Researcher: The target is the mRNA interferase YafQ from Pseudomonadota.

Target sequence: MARSVSLTNQFKRDIKKQAVQLATPQWIEVMNCLINALPMPAKYHNHPLKGEWVGCMDCHIKPDLVLIYEFDGDDELILHRLGSHSELSIA

Starting nanobody, numbered sequentially: QVQLVESGGGLVQAGGSLRLSCAASGRTVIIYVMGWFRQAPGKERDIVAAIFSVIDFIYYADSVKGRFTISRDNAKNTVYLQMNSLKPEDTAVYYCNASFKDEDGGTPIESWGQGTQVTVSS

Co-folded model of the target and the binder:
């Protein structure tokens, strides 16, 4: 039961700045877990967001590299943002 | 283990072309990322181009956009880098990199090739 992946326009802009980070074991492990519905290791601090991001999740791929994502039903993973805490204006 | 075997490097004059190949061999794996990095003497290893298969995205460094093309033959688990309009500043050791998941399960892992020298003379 693998999820299909959708990228928002903002994510596409974010990823161009972070491309080196996507060729790392951390990115691959996170994506494997999200795509295949596997438990996320605790070191990634995966947690739900509130406020304007309600319904989305925050995942710390690295201490200052955050992925904001959302599931749409059982079969779609939506990637919203990728960047530092300050770039994404989150806690 | 999965082994990455690069080929296609060499010496070429500025303005010339080379095609690098990287074949993944060994156990059956699910490949998440395949791509090319390069390292010039005294410099850090930098990403050149990569195919991020699971998000359906192809990346090129700004310095090679329009000159290099990355492609993949999924049946052969092989990635290619077509390098056109080569410049002396493209001189580096080029490394193939793949990140994959073993079909037997387990944590995704990363593998590097041994590197192939590309030298562009003026």
């Amino acid at each position: 039961m693998a999820r299909s992946v959708s990228l928002t326009n903002q994510f596409k802009r974010d990823i161009k700045k972070q491309a080196v980070q996507l060729a790392t074991p951390q990115w691959i492990e996170v994506m494997n877990c999200l795509i295949n519905a596997l438990p996320m290791p605790a070191k990634y601090h995966n947690h739900p967001l509130k406020g304007e991001w309600v319904g989305c999740m925050d995942c710390h791929i690295k201490p200052d590299l955050v992925l904001i994502y959302e599931f749409d039903g059982d079969d779609e993973l939506i990637l919203h943002r990728l960047g530092s805490h300050s770039e994404l204006s989150i806690a | 283990q999965v082994q990455l075997v690069e080929s296609g490097g060499g010496l070429v004059q500025a303005g010339g072309s080379l095609r690098l190949s990287c074949a993944a061999s060994g156990r059956t794996v699910i490949i998440y990322v395949m791509g090319w990095f390069r390292q010039a003497p005294g410099k850090e290893r930098d990403i050149v181009a990569a195919i991020f298969s699971v998000i359906d995205f192809i990346y090129y460094a700004d310095s090679v956009k329009g000159r290099f093309t990355i492609s993949r033959d999924n049946a052969k688990n092989t990635v290619y880098l077509q390098m056109n309009s080569l410049k002396p500043e493209d001189t580096a050791v080029y490394y193939c990199n793949a990140s994959f998941k073993d079909e037997d399960g387990g944590t995704p892992i990363e593998s590097w090739g041994q590197g192939t020298q590309v030298t562009v003379s003026s």

Modeller: Every statement about binding, like every structure, comes from prediction rather than measurement.

Researcher: The binder's Lys101, in CDR3, only grazes the target's Asn32 and Asn36. Does leucine in place of Lys101 lose or gain affinity?

Modeller: It gains predicted affinity, and the swap is kept. Leucine rests against the target's helical Ile28 and Asn32, where a compact nonpolar side chain probably fits better than a flexible, charged one.

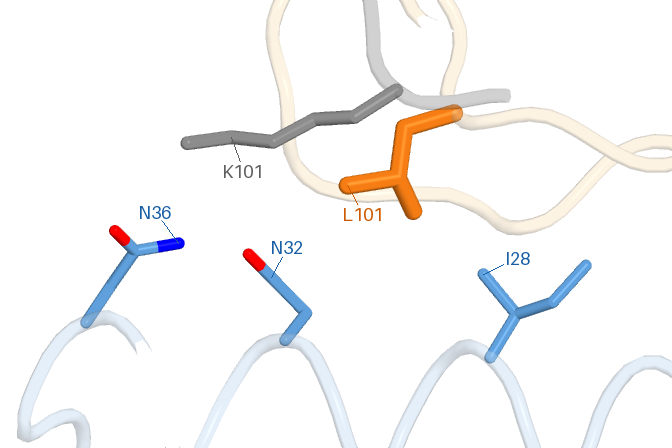
Leucine (orange) in place of Lys101 (gray), with target Ile28, Asn32 and Asn36 in blue. Each close-up shows one of several predicted models, with close polar atoms joined by dashes; the text follows the consensus of the predictions, so the two can differ.

Researcher: Tyr59 in CDR2 lies against the target's Lys16 and Ala19. Does phenylalanine in place of Tyr59 make a better binder?

Modeller: No, it is predicted to be comparable, so tyrosine stays. Phenylalanine meets the same residues, suggesting that the hydroxyl adds little.

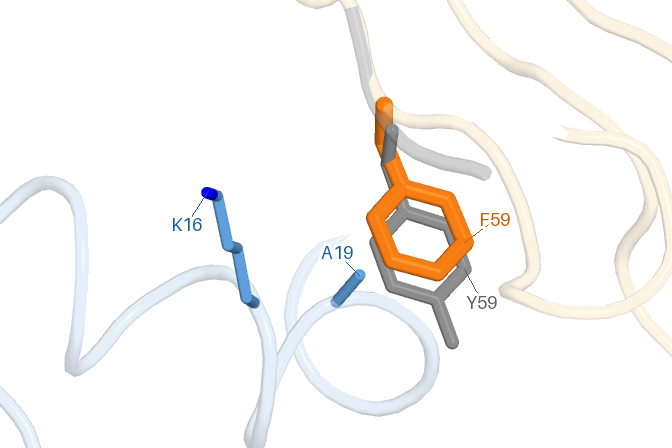
Phenylalanine in place of Tyr59, with target Lys16 and Ala19.

Researcher: Ile55 in CDR2 contacts the target's Val5, Leu7 and Trp27. Tighter or looser with phenylalanine in place of Ile55?

Modeller: Looser, by prediction, so isoleucine stays. The new design cannot be placed reliably on the target, so the idea that the ring is too bulky remains a guess.

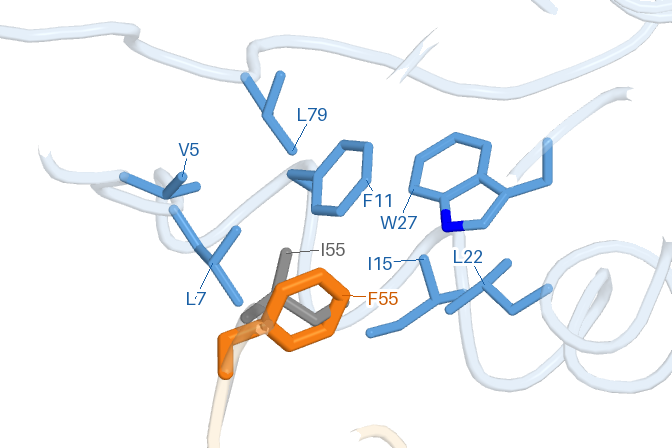
Phenylalanine in place of Ile55, with target residues including Val5, Leu7 and Trp27.

Researcher: Ser99 in CDR3 touches the target's Ile28. Is affinity lost or gained with alanine in place of Ser99?

Modeller: Neither, as modelled, and serine remains. Alanine touches the target's Ala23 as well as Ile28, while the binder's Ile55 loses target Trp27. These changes may offset each other.

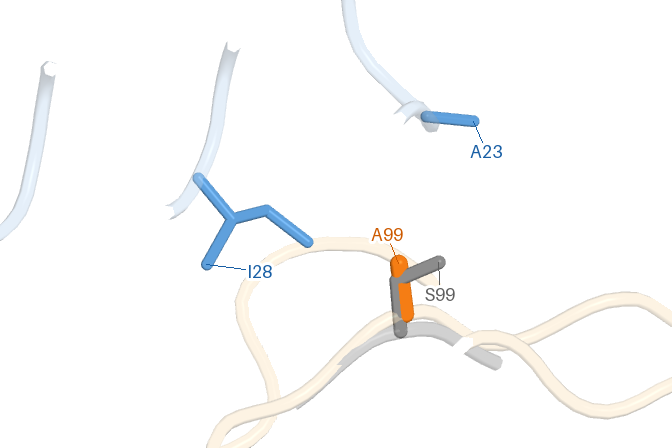
Alanine in place of Ser99, with target Ala23 and Ile28.

Researcher: Gly105 in CDR3 just brushes the target's Asn32. Is asparagine in place of Gly105 predicted to bind better?

Modeller: No, the prediction is about the same, so glycine stays. The binder's Tyr32 picks up target Met31, but the asparagine finds no lasting partner, which may be why it adds nothing.

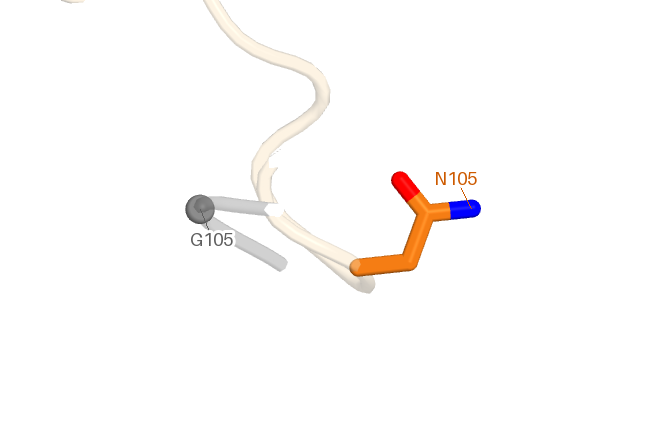
Asparagine in place of Gly105, with the old binder laid onto the new pose and no target residue near enough to draw.

Researcher: Val33 in CDR1 sits against the target's Ala23, in a loop. Tighter or looser with threonine in place of Val33?

Modeller: Much tighter in the prediction, and it joins Leu101 in the best design so far. Threonine touches the target's Leu22 and Ala23 and hydrogen-bonds to the Leu22 backbone. It probably wins by satisfying that backbone without adding bulk.

Nearby, the binder's Ser99 gains a hydrogen bond to the target's Ala23 backbone, and binder Ile31 reaches target Ile28 and Asn32. The binder's Tyr32 and Ser99 let go of target Ile28, and its Tyr59 of target Lys16.

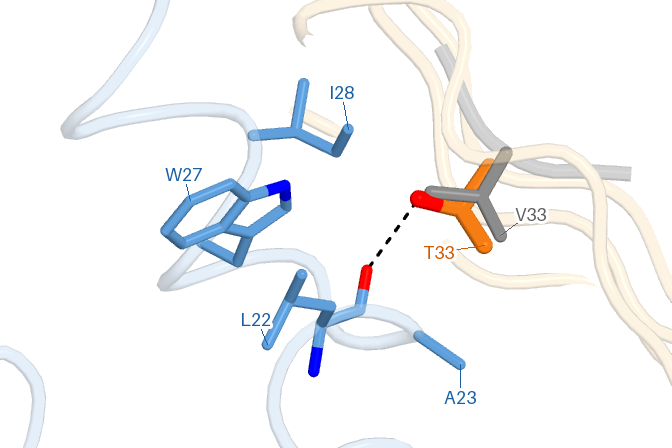
Threonine in place of Val33, with target Leu22, Ala23, Trp27 and Ile28.

Researcher: Val54 in CDR2 contacts the target's Met31. Does methionine in place of Val54 lose or gain affinity?

Modeller: Neither is predicted, so valine stays. Methionine extends across the target's Ile28, Met31, Asn32 and Ile35, but among other shifts the binder's Ile31 loses Ile28 and Asn32 on that helix. The design seems to trade some contacts for others.

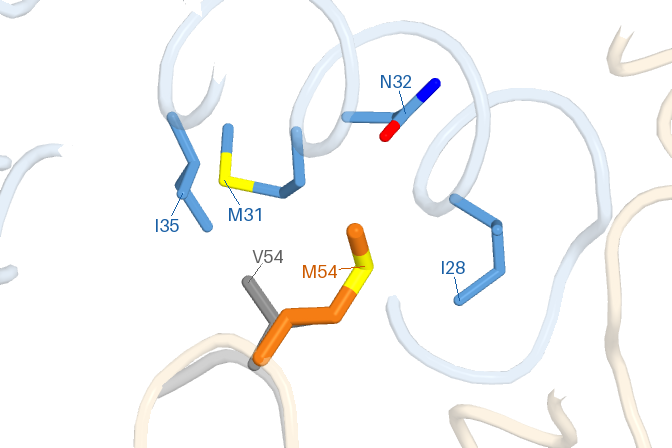
Methionine in place of Val54, with target Ile28, Met31, Asn32 and Ile35.

Researcher: The binder's Leu101 now leans on the target's Asn32. Does proline in place of Leu101 give a better binder?

Modeller: No, it is predicted to be far worse, and leucine is retained. Proline hardly reaches Asn32, and the binder's Ser99 loses its hydrogen bond to target Ala23 and its contact with target Thr24. Proline's constrained backbone may distort CDR3.

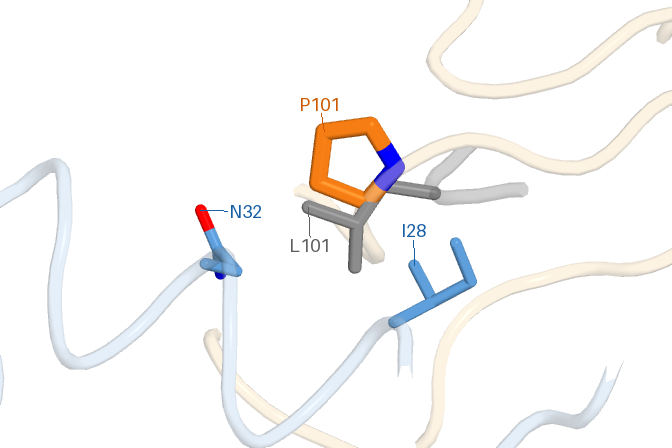
Proline in place of Leu101, with target Ile28 and Asn32.

Researcher: Pro108 in CDR3 nestles against the target's Pro25, Ile28 and Glu29. Tighter or looser with leucine in place of Pro108?

Modeller: Far looser, as computed, so proline stays. Leucine touches the same residues, so its own contacts don't explain the drop. The binder's Ile31 and Thr33 lose some packing, and proline may be holding CDR3 in a shape that seats the whole binder.

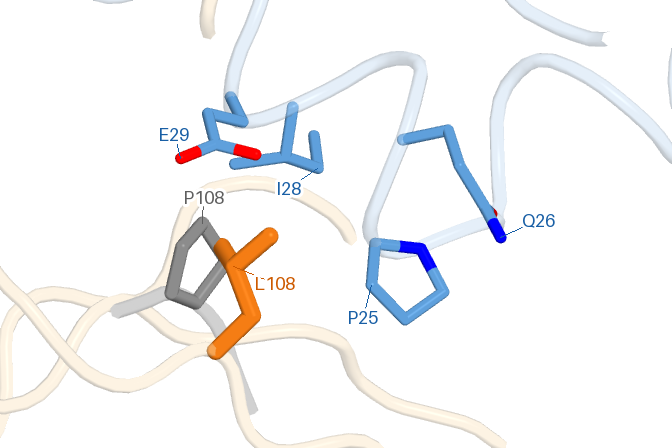
Leucine in place of Pro108, with target Pro25, Gln26, Ile28 and Glu29.

Researcher: Phe52 in CDR2 lies on the target's Ala19 and Leu22. Is affinity lost or gained with tyrosine in place of Phe52?

Modeller: A gain is predicted, so the best design so far now carries Thr33, Tyr52 and Leu101. The ring keeps both contacts and adds a hydrogen bond to the target's Ala19 backbone, the likely source of the gain.

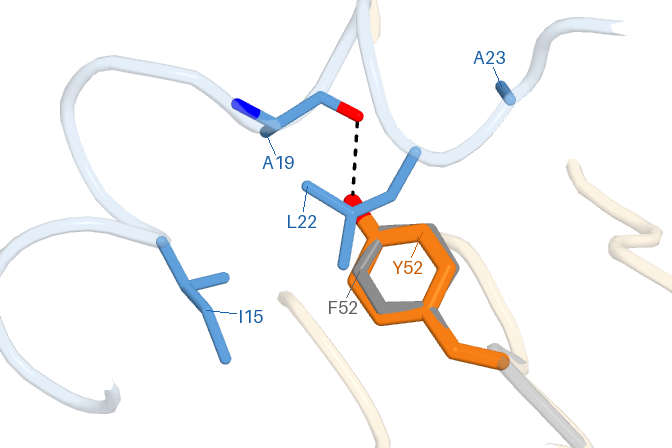
Tyrosine in place of Phe52, with target Ile15, Ala19, Leu22 and Ala23.

Researcher: Tyr32 in CDR1 now only skims the target's Ile28. Is lysine in place of Tyr32 expected to bind better?

Modeller: No, it is expected to bind worse, so tyrosine stays. Lysine does settle against Ile28, but the binder's Ile31, Thr33 and Val54 lose packing with target Asn32, Leu22 and Ile35, respectively. A charge may be unwelcome beside this largely nonpolar patch.

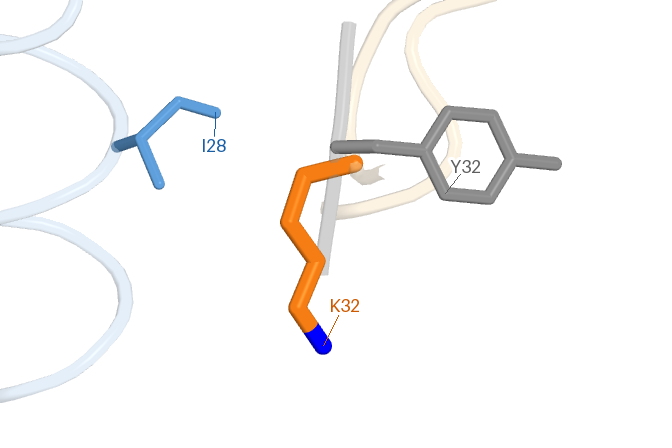
Lysine in place of Tyr32, with target Ile28.

Researcher: The binder's Val54 now touches the target's Met31 and Ile35. Tighter or looser with tyrosine in place of Val54?

Modeller: Much looser, by prediction, and the swap is dropped. Tyrosine contacts the target's Trp27, Ile28 and Met31, and hydrogen-bonds to Trp27 and the Leu22 backbone. However, the binder's Thr33 loses its own bond and packing with Leu22. The large ring probably displaces a better-fitting partner.

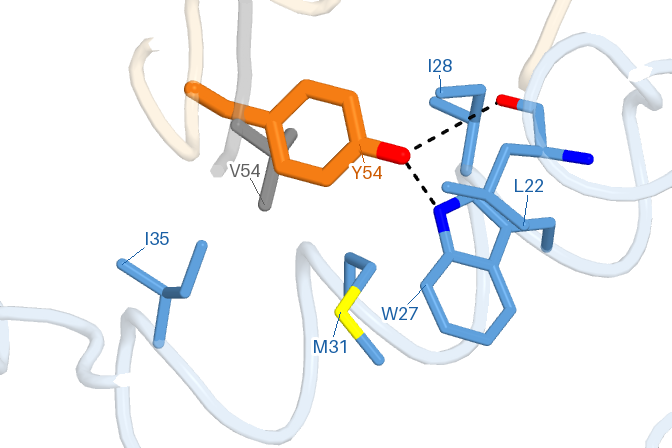
Tyrosine in place of Val54, with target Leu22, Trp27, Ile28, Met31 and Ile35.

Researcher: The binder's Ser99 hydrogen-bonds to the target's Ala23 backbone and touches its Thr24 and Pro25. Does tyrosine in place of Ser99 lose or gain affinity?

Modeller: It loses a great deal of predicted affinity, so serine stays. Tyrosine keeps those interactions and adds target Ile28, yet the binder's Thr33 again loses its bond and packing with target Leu22. Bulk here may wedge them apart.

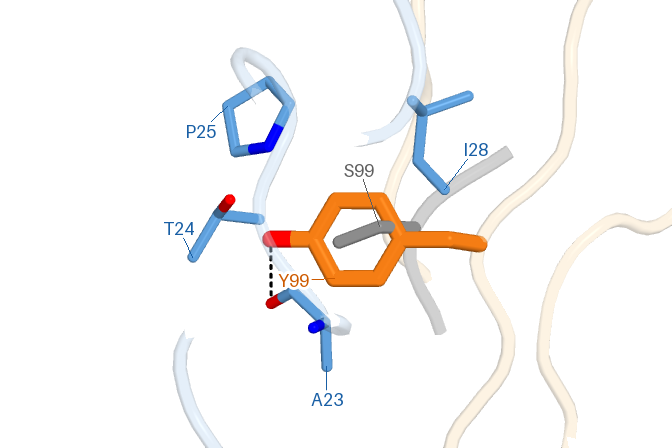
Tyrosine in place of Ser99, with target Ala23, Thr24, Pro25 and Ile28.

Researcher: Phe100 in CDR3 scarcely reaches the target's Ile28. Does tryptophan in place of Phe100 make a better binder?

Modeller: No, predicted binding is comparable, and phenylalanine remains. The larger ring makes the same glancing contact, so this side chain probably contributes little to the interface.

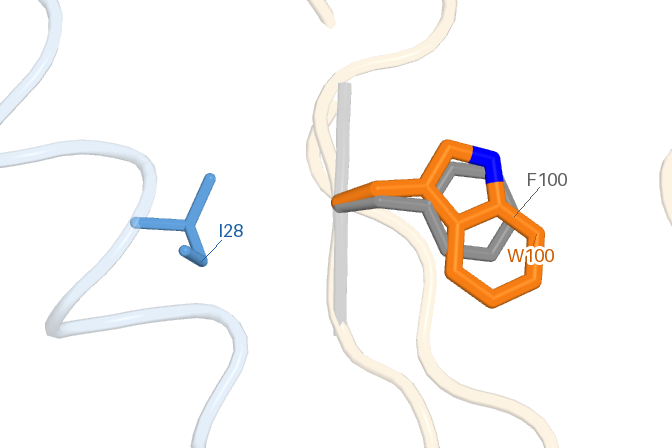
Tryptophan in place of Phe100, with target Ile28.

Researcher: With Tyr52 present, the binder's Val54 sits against target Met31 and Ile35. Tighter or looser with methionine in place of Val54 in this setting?

Modeller: Neither, really, in the prediction, so valine stays. Methionine again spans the target's Ile28, Met31, Asn32 and Ile35. The binder's Tyr32 and Ser99 gain packing while its Ile31, Thr33 and Ile55 lose some. Unlike tyrosine, flexible methionine spares the Thr33 hydrogen bond, which may explain why it is tolerated.

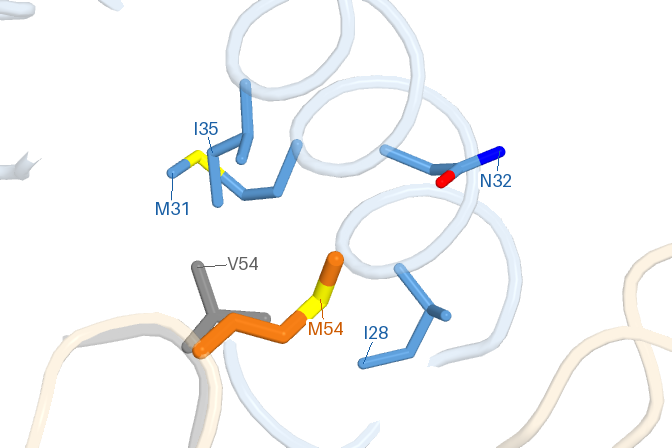
Methionine in place of Val54, with target Ile28, Met31, Asn32 and Ile35.

Researcher: The binder's Tyr32 still makes only faint contact with target Ile28. Is glycine in place of Tyr32 predicted to bind better?

Modeller: No, it is predicted to be comparable, so tyrosine is kept. Glycine also grazes Ile28, while the binder's Ile31 and Val54 lose target Asn32 and Ile35, respectively. The ring appears dispensable, suggesting that lysine's penalty comes from what it introduces.

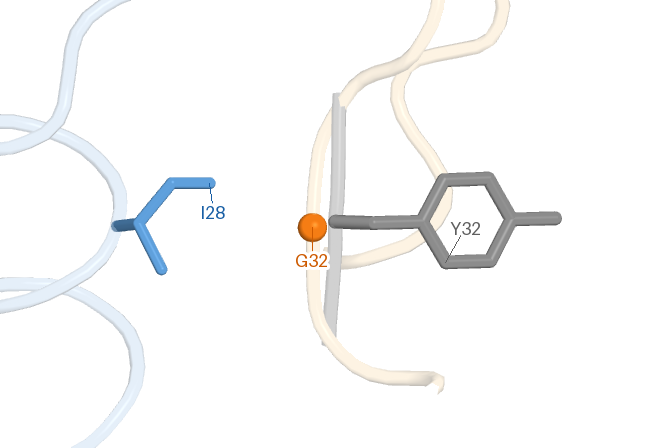
Glycine in place of Tyr32, with target Ile28.

Researcher: Which design is best overall?

Modeller: The one with threonine in place of Val33, tyrosine in place of Phe52 and leucine in place of Lys101. It is predicted to bind far better than the starting nanobody, with a confidently modelled interface.

Its sequence is: QVQLVESGGGLVQAGGSLRLSCAASGRTVIIYTMGWFRQAPGKERDIVAAIYSVIDFIYYADSVKGRFTISRDNAKNTVYLQMNSLKPEDTAVYYCNASFLDEDGGTPIESWGQGTQVTVSS

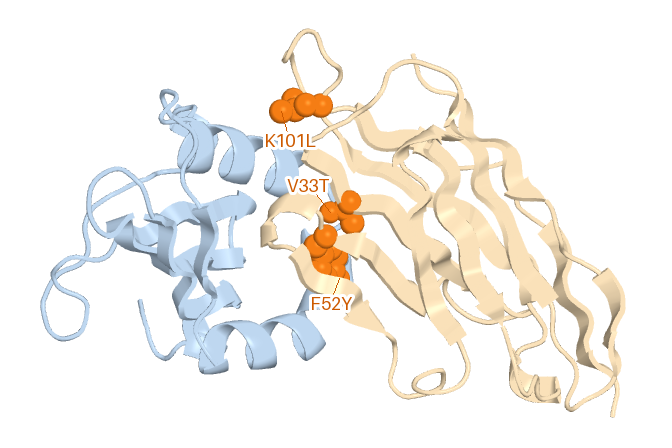
The final complex, with the target pale blue, the binder pale orange and the side chains that differ from the start as orange spheres.

Researcher: What does this target want from a binder?

Modeller: The predictions favor hydrogen bonds to the target's backbone at Ala19, Leu22 and Ala23, supplied by the binder's Tyr52, Thr33 and Ser99. At positions 33 and 52, the gains come from adding a hydroxyl with little change in shape.

Around those bonds, they favor nonpolar side chains: the binder's Ile55 against target Leu7 and Trp27, its Leu101 against target Ile28 and Asn32, and its Pro108 against target Pro25, Ile28 and Glu29. Binder position 54 accepts valine or methionine, and the swaps at 59, 100 and 105 make little difference.

In the binder, the predictions disfavor lysine at 32, phenylalanine at 55, proline at 101 and leucine at 108. They also strongly disfavor tyrosine at 54 or 99, where extra contacts come with the loss of the hydrogen bond from binder Thr33 to target Leu22.